A methionine on a helix, with three binder side chains gathered against it, marks this site on the target, a bacterial Phage-Barnase-EndoU-ColicinE5/D-RelE like nuclease 2 domain-containing protein. The binder is a 117-residue nanobody. All structures and binding outcomes here are computed predictions, not measurements.

Target sequence: MHLVSSKNSVPIRLTDERWMHITTGHPEVADYLYEILATIENPDVIYEGNENGLIAAKSFPELNAKFVVVIYKEVSASDGFVINAFLSSKKQEFEKKKVLWKQLT

Starting nanobody: EVQLVESGGGLVQPGGSLTLSCAASGFTFSTSAMAWYRQAPGKKRELVAYIKDEDDIWYMKSVKGRFTISRDNAKNSVYLQMNSLRAEDTAVYYCAAKDEIDDDLYWGQGTLVTVSS

Numbering is sequential along each chain, without an antibody scheme. The methionine is the target's Met20, met by the binder's framework residues Tyr37, Arg45 and Trp107, with a CDR3 leucine joining them. Each design makes one replacement in the parent sequence, the best binder so far.

## Design 1

Problem: Is the Tyr50→Ile variant predicted to bind more strongly than the parent sequence?

Solution: No, more weakly. Tyr50, in CDR2, rests against the target's Pro27, a common pairing of an aromatic ring with proline. Isoleucine yields no reliable pose, so the cause of the loss is uncertain.

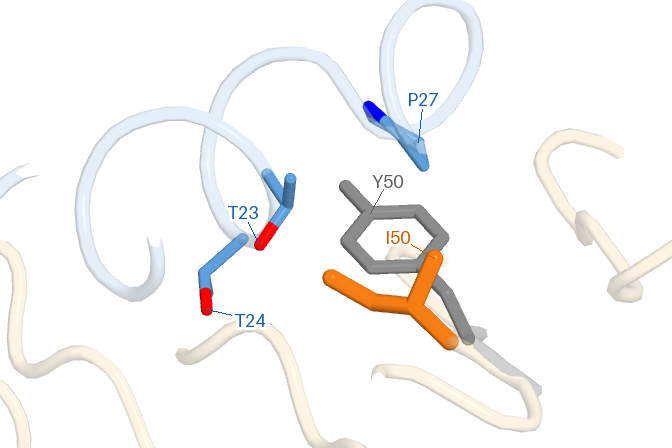
Tyr50→Ile, with the old side chain gray, the new one orange, and target Thr23, Thr24 and Pro27 blue. The close-ups each come from a single predicted structure, whose polar contacts are dashed; a bond that most other predictions lack is treated as absent in the text.

## Design 2

Problem: Which way does predicted binding move with Trp58→Ile?

Solution: Downward. Trp58, also in CDR2, covers the target's Pro27, Glu28 and Ala30 and hydrogen-bonds to the backbone of that proline. The variant cannot be placed confidently, perhaps because isoleucine offers much less surface.

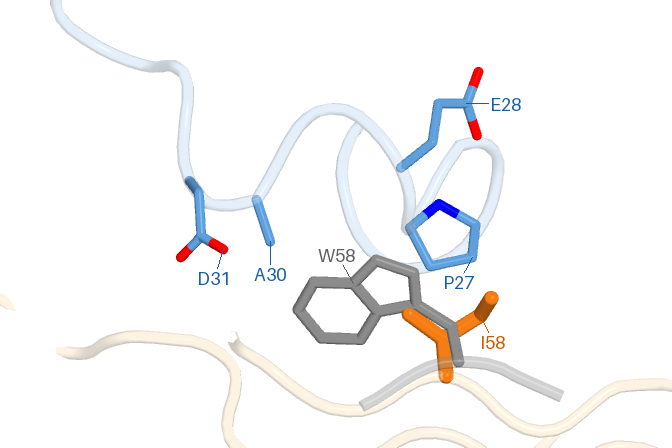
Trp58→Ile beside target Pro27, Glu28, Ala30 and Asp31.

## Design 3

Problem: Does Trp58→Met weaken or strengthen modelled binding?

Solution: It weakens it, and the pose is uncertain. Methionine is long and flexible, but seems a poor substitute for a broad, flat ring over the target's Pro27 and Ala30.

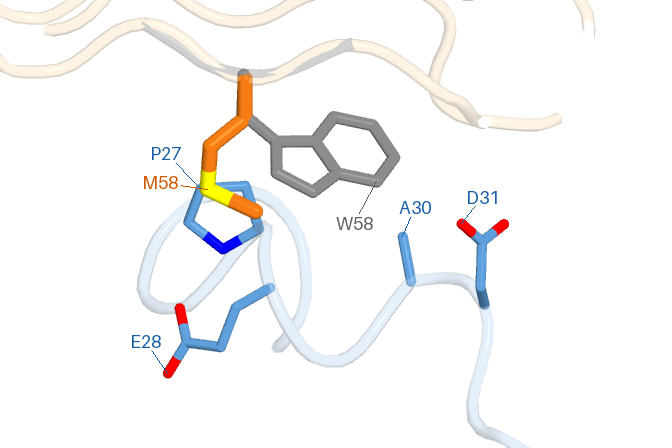
Trp58→Met laid onto the parent's pose, with target Pro27, Glu28 and Ala30.

## Design 4

Problem: How does Leu105→His affect the computed favorability of binding?

Solution: It goes down. Leu105, in CDR3, lies against the target's Met20, His21 and Thr24. Histidine gives no dependable pose, and its flat, polar ring may fit this patch poorly.

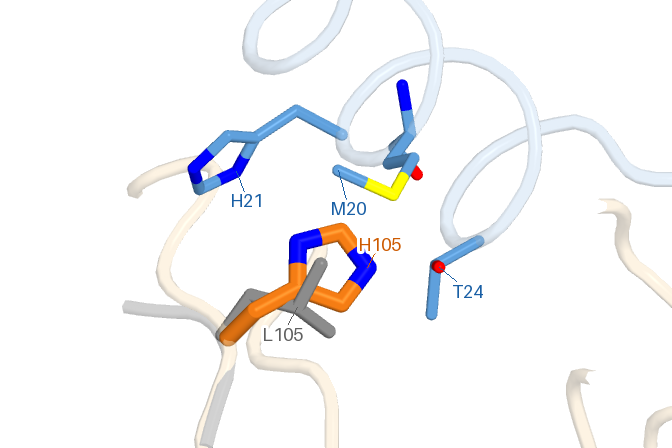
Leu105→His laid onto the parent's pose, with target Met20, His21 and Thr24.

## Design 5

Problem: Is Ala33→Asn good or bad for predicted binding?

Solution: Very good. Ala33, in CDR1, makes no lasting target contact, whereas asparagine hydrogen-bonds to the backbone of the target's Thr24. Elsewhere, the backbone of binder Asp103 gains a hydrogen bond to target His21, and binder Leu47 loses touch with target Ala30. The amide probably gives CDR1 an anchor that a methyl group cannot. Asn33 joins the parent sequence.

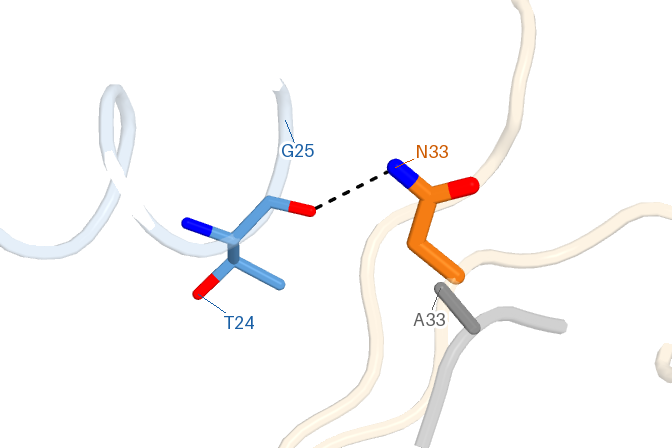
Ala33→Asn beside target Thr24 and Gly25.

## Design 6

Problem: Does Leu105→Met compromise predicted binding relative to the parent sequence?

Solution: Yes, severely. Leucine's packing against target Met20, His21 and Thr24 gives way to an uncertain pose. Both side chains are nonpolar, which suggests that shape matters as well as hydrophobicity.

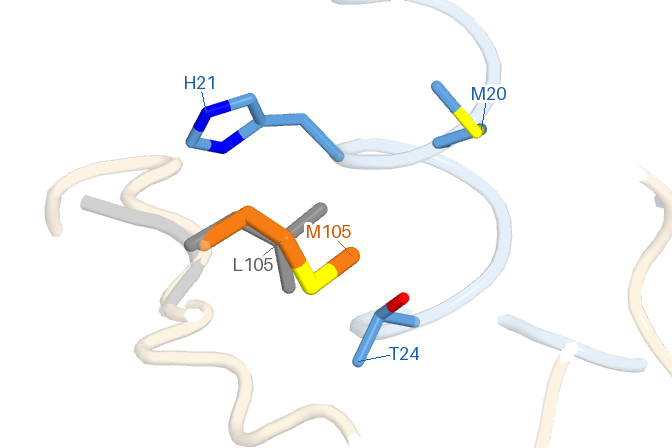
Leu105→Met laid onto the parent's pose, with target Met20, His21 and Thr24.

## Design 7

Problem: Is the Asn33→Ser variant expected to be a stronger binder than the parent sequence?

Solution: No, a weaker one. The hydrogen bond to the backbone of target Thr24 is reduced to a glancing contact. Serine can form hydrogen bonds, but is probably too short to make this one.

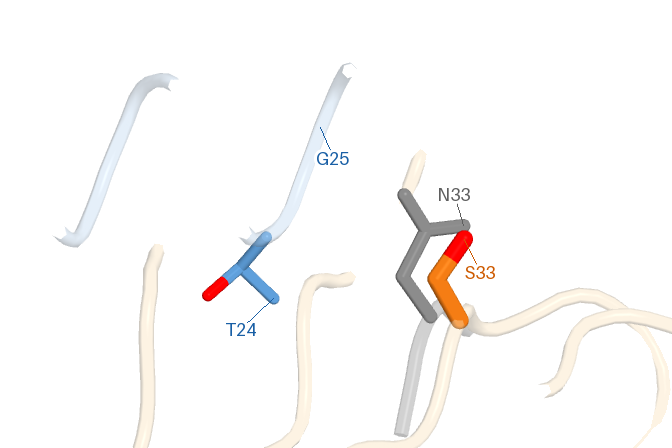
Asn33→Ser beside target Thr24 and Gly25.

## Design 8

Problem: In which direction, if any, does Trp58→Tyr shift modelled binding?

Solution: Sharply downward. In the current parent sequence, tryptophan lies over target Pro27 and Ala30, while tyrosine gives no trustworthy pose. Aromatic character alone appears insufficient, and the larger double ring may be what counts.

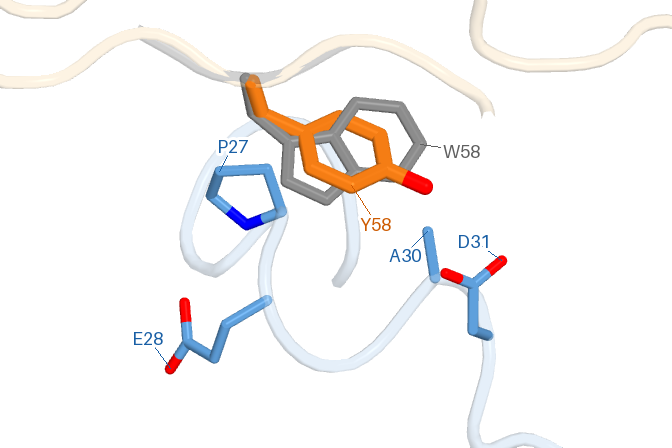
Trp58→Tyr laid onto the parent's pose, with target Pro27, Glu28 and Ala30.

## Design 9

Problem: Does Leu105→Ile weaken or strengthen predicted binding?

Solution: It weakens it. The nanobody adopts a different pose, in which residue 105 leaves target Met20, His21 and Thr24 and finds no stable partner. As the two side chains are isomers, the position of the branch likely matters.

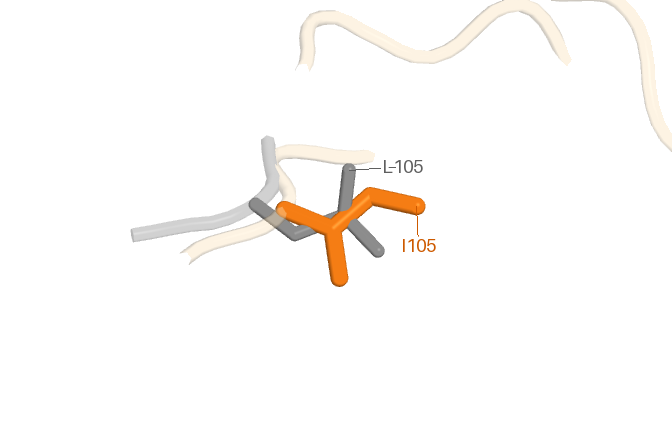
Leu105→Ile, with the parent laid onto the new pose and no target residue near enough to draw.

## Design 10

Problem: How is the computed favorability of binding affected by Lys98→Thr?

Solution: It falls steeply. Lys98, in CDR3, hydrogen-bonds to the backbone of target His21 and leans on target Thr24. Threonine leaves the pose unresolved, plausibly because it lacks the reach to meet them.

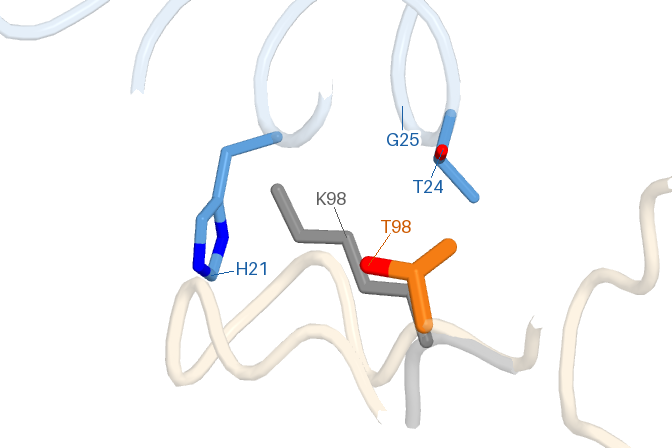
Lys98→Thr laid onto the parent's pose, with target His21, Thr24 and Gly25.

## Design 11

Problem: Is Leu105→Phe good or bad for modelled binding?

Solution: Very bad, and no reliable pose emerges. A rigid phenyl ring may be too bulky for the space that leucine fills against target Met20, His21 and Thr24.

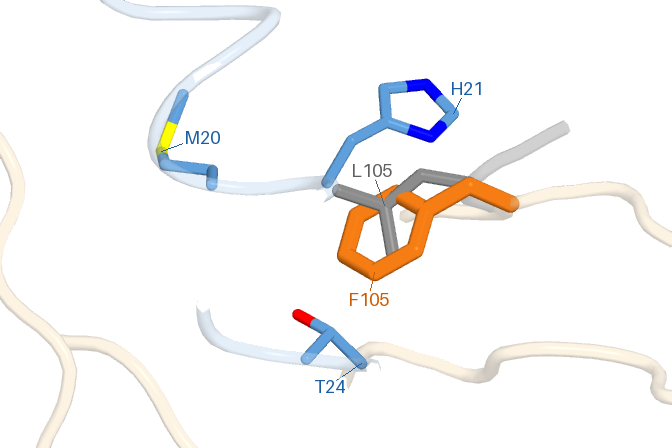
Leu105→Phe laid onto the parent's pose, with target Met20, His21 and Thr24.

## Design 12

Problem: Does Asn33→Val compromise predicted binding?

Solution: Yes, greatly, and the binder cannot be placed with confidence. Valine's side chain cannot reproduce asparagine's hydrogen bond to the backbone of target Thr24, which probably contributes to the loss.

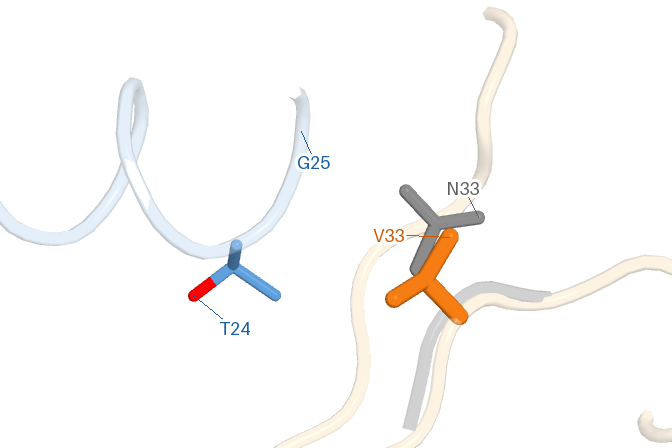
Asn33→Val laid onto the parent's pose, with target Thr24 and Gly25.

## Design 13

Problem: Is the Lys98→Val variant a stronger predicted binder than the parent sequence?

Solution: No, a far weaker one. The pose changes, and where lysine meets target His21 and Thr24, valine holds no consistent contact. Like threonine, it is short and branches next to the backbone, a shape that seems unsuitable here.

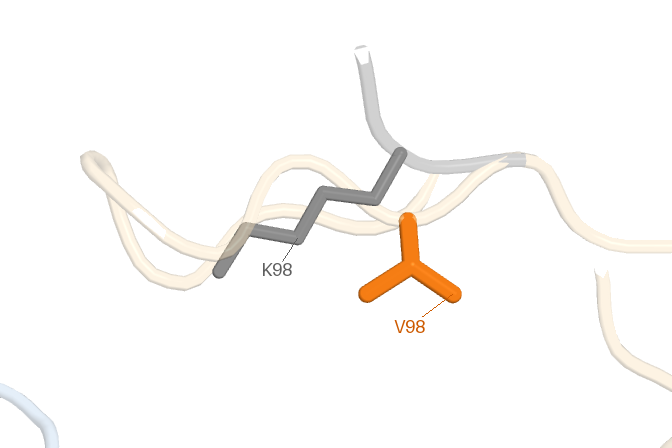
Lys98→Val, with the parent laid onto the new pose and no target residue near enough to draw.

## Design 14

Problem: Which way does predicted binding move with Asp102→Thr?

Solution: Upward. Neither residue makes a lasting target contact from this CDR3 position, so the contacts do not explain the gain. Removing a negative charge or altering the loop's preferred shape might help indirectly. Thr102 is carried forward.

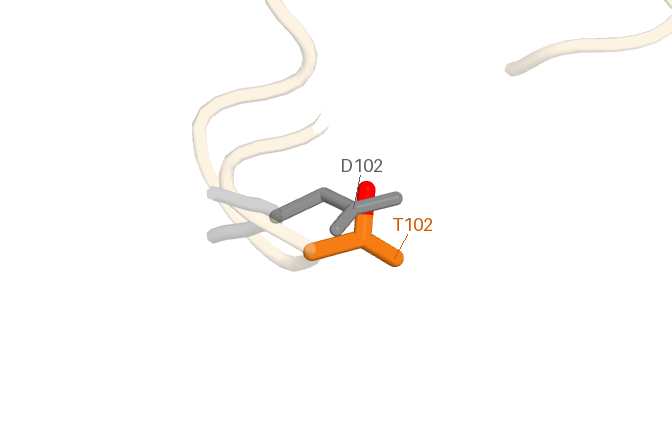
Asp102→Thr, with no target residue near enough to draw.

## Design 15

Problem: Does Lys98→Leu weaken or strengthen modelled binding?

Solution: It strengthens it. Leucine trades lysine's hydrogen bond to the backbone of target His21 for packing against that residue, and still touches target Thr24. Binder Asp103 adds another hydrogen bond to the same histidine, while binder Leu105 loses contact with target Met20. Position 98 therefore seems to need reach and nonpolar surface more than charge. Leucine branches one carbon farther out than valine or threonine, which may explain the contrast. Leu98 joins the parent sequence.

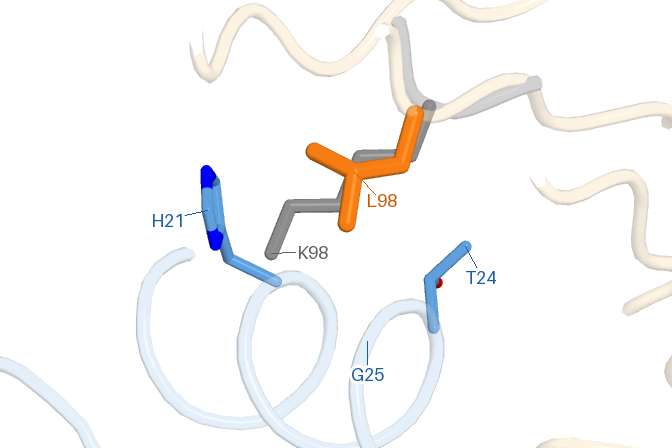
Lys98→Leu beside target His21, Thr24 and Gly25.

## Design 16

Problem: What does Tyr50→Lys do to the computed favorability of binding?

Solution: It lowers it. Tyrosine now touches both Thr24 and Pro27 of the target, and lysine keeps only the proline. Binder Asn33 also loses its hydrogen bond to the target backbone, which may outweigh binder Leu105 regaining target Met20.

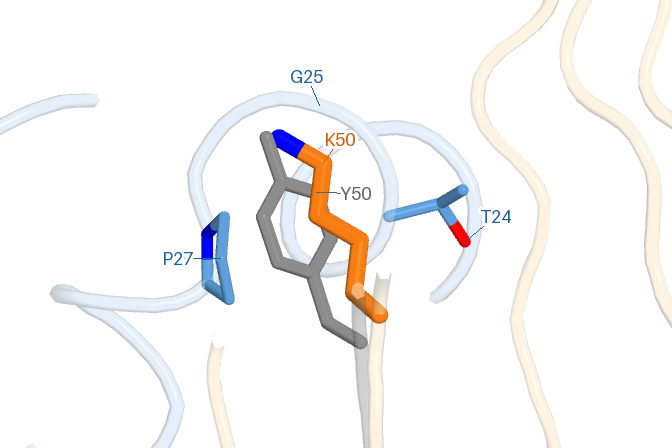
Tyr50→Lys beside target Thr24, Gly25 and Pro27.

## Design 17

Problem: Is Asn33→Thr good or bad for predicted binding?

Solution: Very bad, with no dependable pose. Threonine's hydroxyl, like serine's, probably falls short of the backbone of target Thr24, and its valine-like branching may add to the cost.

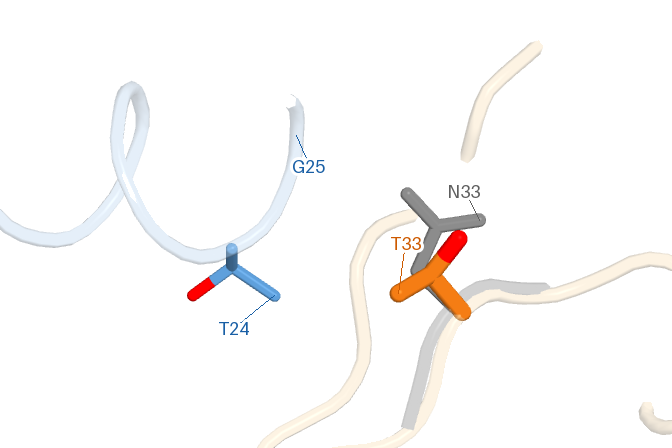
Asn33→Thr laid onto the parent's pose, with target Thr24 and Gly25.

## Design 18

Problem: Does Asn33→Arg compromise modelled binding relative to the parent sequence?

Solution: No, it roughly matches it. Arginine lies against target Thr24 and Gly25, and the backbone hydrogen bond moves from the threonine to the glycine. Binder Leu105 regains target Met20, but binder Tyr50 loses target Thr24 and binder Asp103 loses one hydrogen bond to target His21. These exchanges appear to cancel, and Asn33 stays.

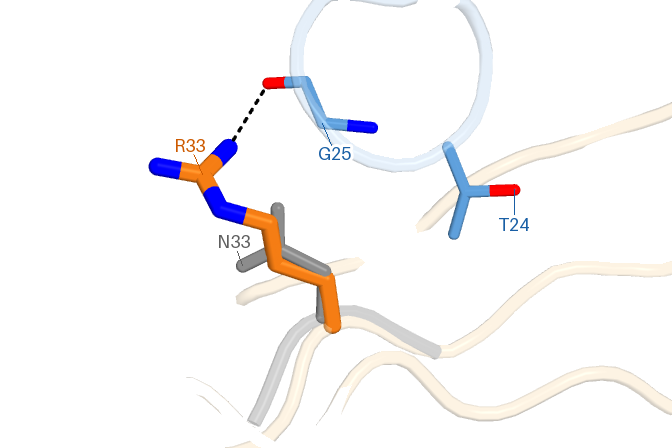
Asn33→Arg beside target Thr24 and Gly25.

## Design 19

Problem: Is the Tyr50→Val variant predicted to bind more strongly than the parent sequence?

Solution: No, about equally. Valine keeps target Pro27 but not Thr24, whose backbone also loses a hydrogen bond from binder Tyr37. In apparent compensation, binder Lys52 touches target Pro27 and bonds to the backbone of target Gly25, while binder Leu105 regains target Met20. A ring thus seems dispensable here. The contacts do not explain why the similar isoleucine fares worse, though its parent sequence differs. Tyr50 stays.

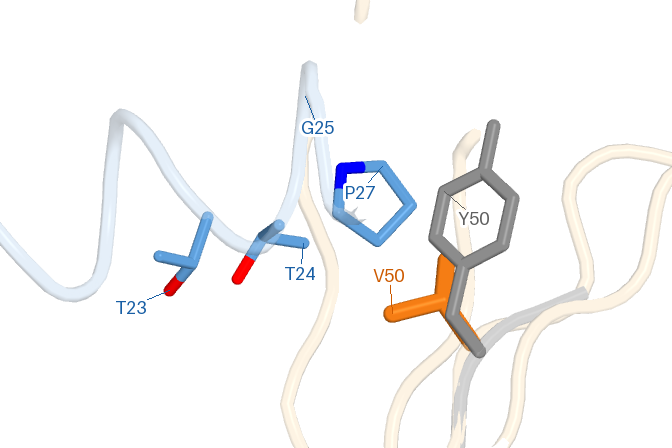
Tyr50→Val beside target Thr23, Thr24, Gly25 and Pro27.

## What this target wants

The best design is Design 15, carrying Ala33→Asn + Lys98→Leu + Asp102→Thr. It is predicted to bind far better than the starting nanobody, with a confidently modelled interface.

Final nanobody: EVQLVESGGGLVQPGGSLTLSCAASGFTFSTSNMAWYRQAPGKKRELVAYIKDEDDIWYMKSVKGRFTISRDNAKNSVYLQMNSLRAEDTAVYYCAALDEITDDLYWGQGTLVTVSS

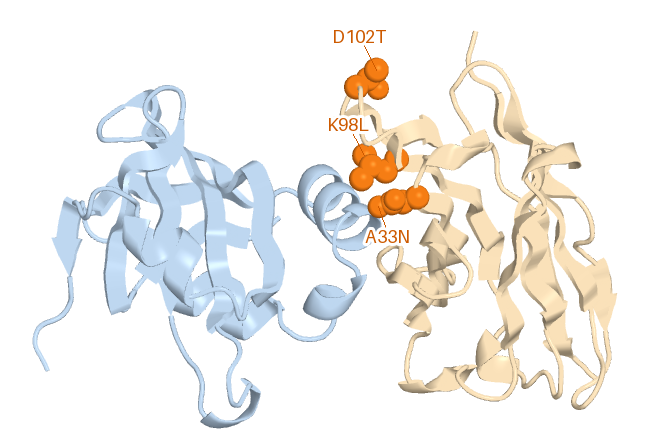
The whole final complex, with the target pale blue, the binder pale orange and the side chains that differ from the start as orange spheres.

The modelled interface relies partly on framework residues that these designs leave untested. Binder Tyr37, Arg45 and Trp107 surround target Met20, and that tyrosine also hydrogen-bonds to target Thr23 and Thr24. Binder Lys44 forms a salt bridge with target Asp16.

In the binder's loops, the predictions favor a side chain at 33 that can reach and hydrogen-bond to the target backbone at Thr24 or Gly25, either asparagine or arginine. They favor leucines at 98 and 105 against target His21 and Thr24, and tryptophan at 58 over target Pro27 and Ala30. Position 50 accepts tyrosine or valine against that proline, and threonine is preferred to aspartate at 102 despite making no lasting contact.

The predictions argue against alanine, serine, valine or threonine at 33, short branched side chains at 98, and lysine or isoleucine at 50. They also disfavor every replacement tried for the binder's Trp58 and Leu105, however conservative it looks.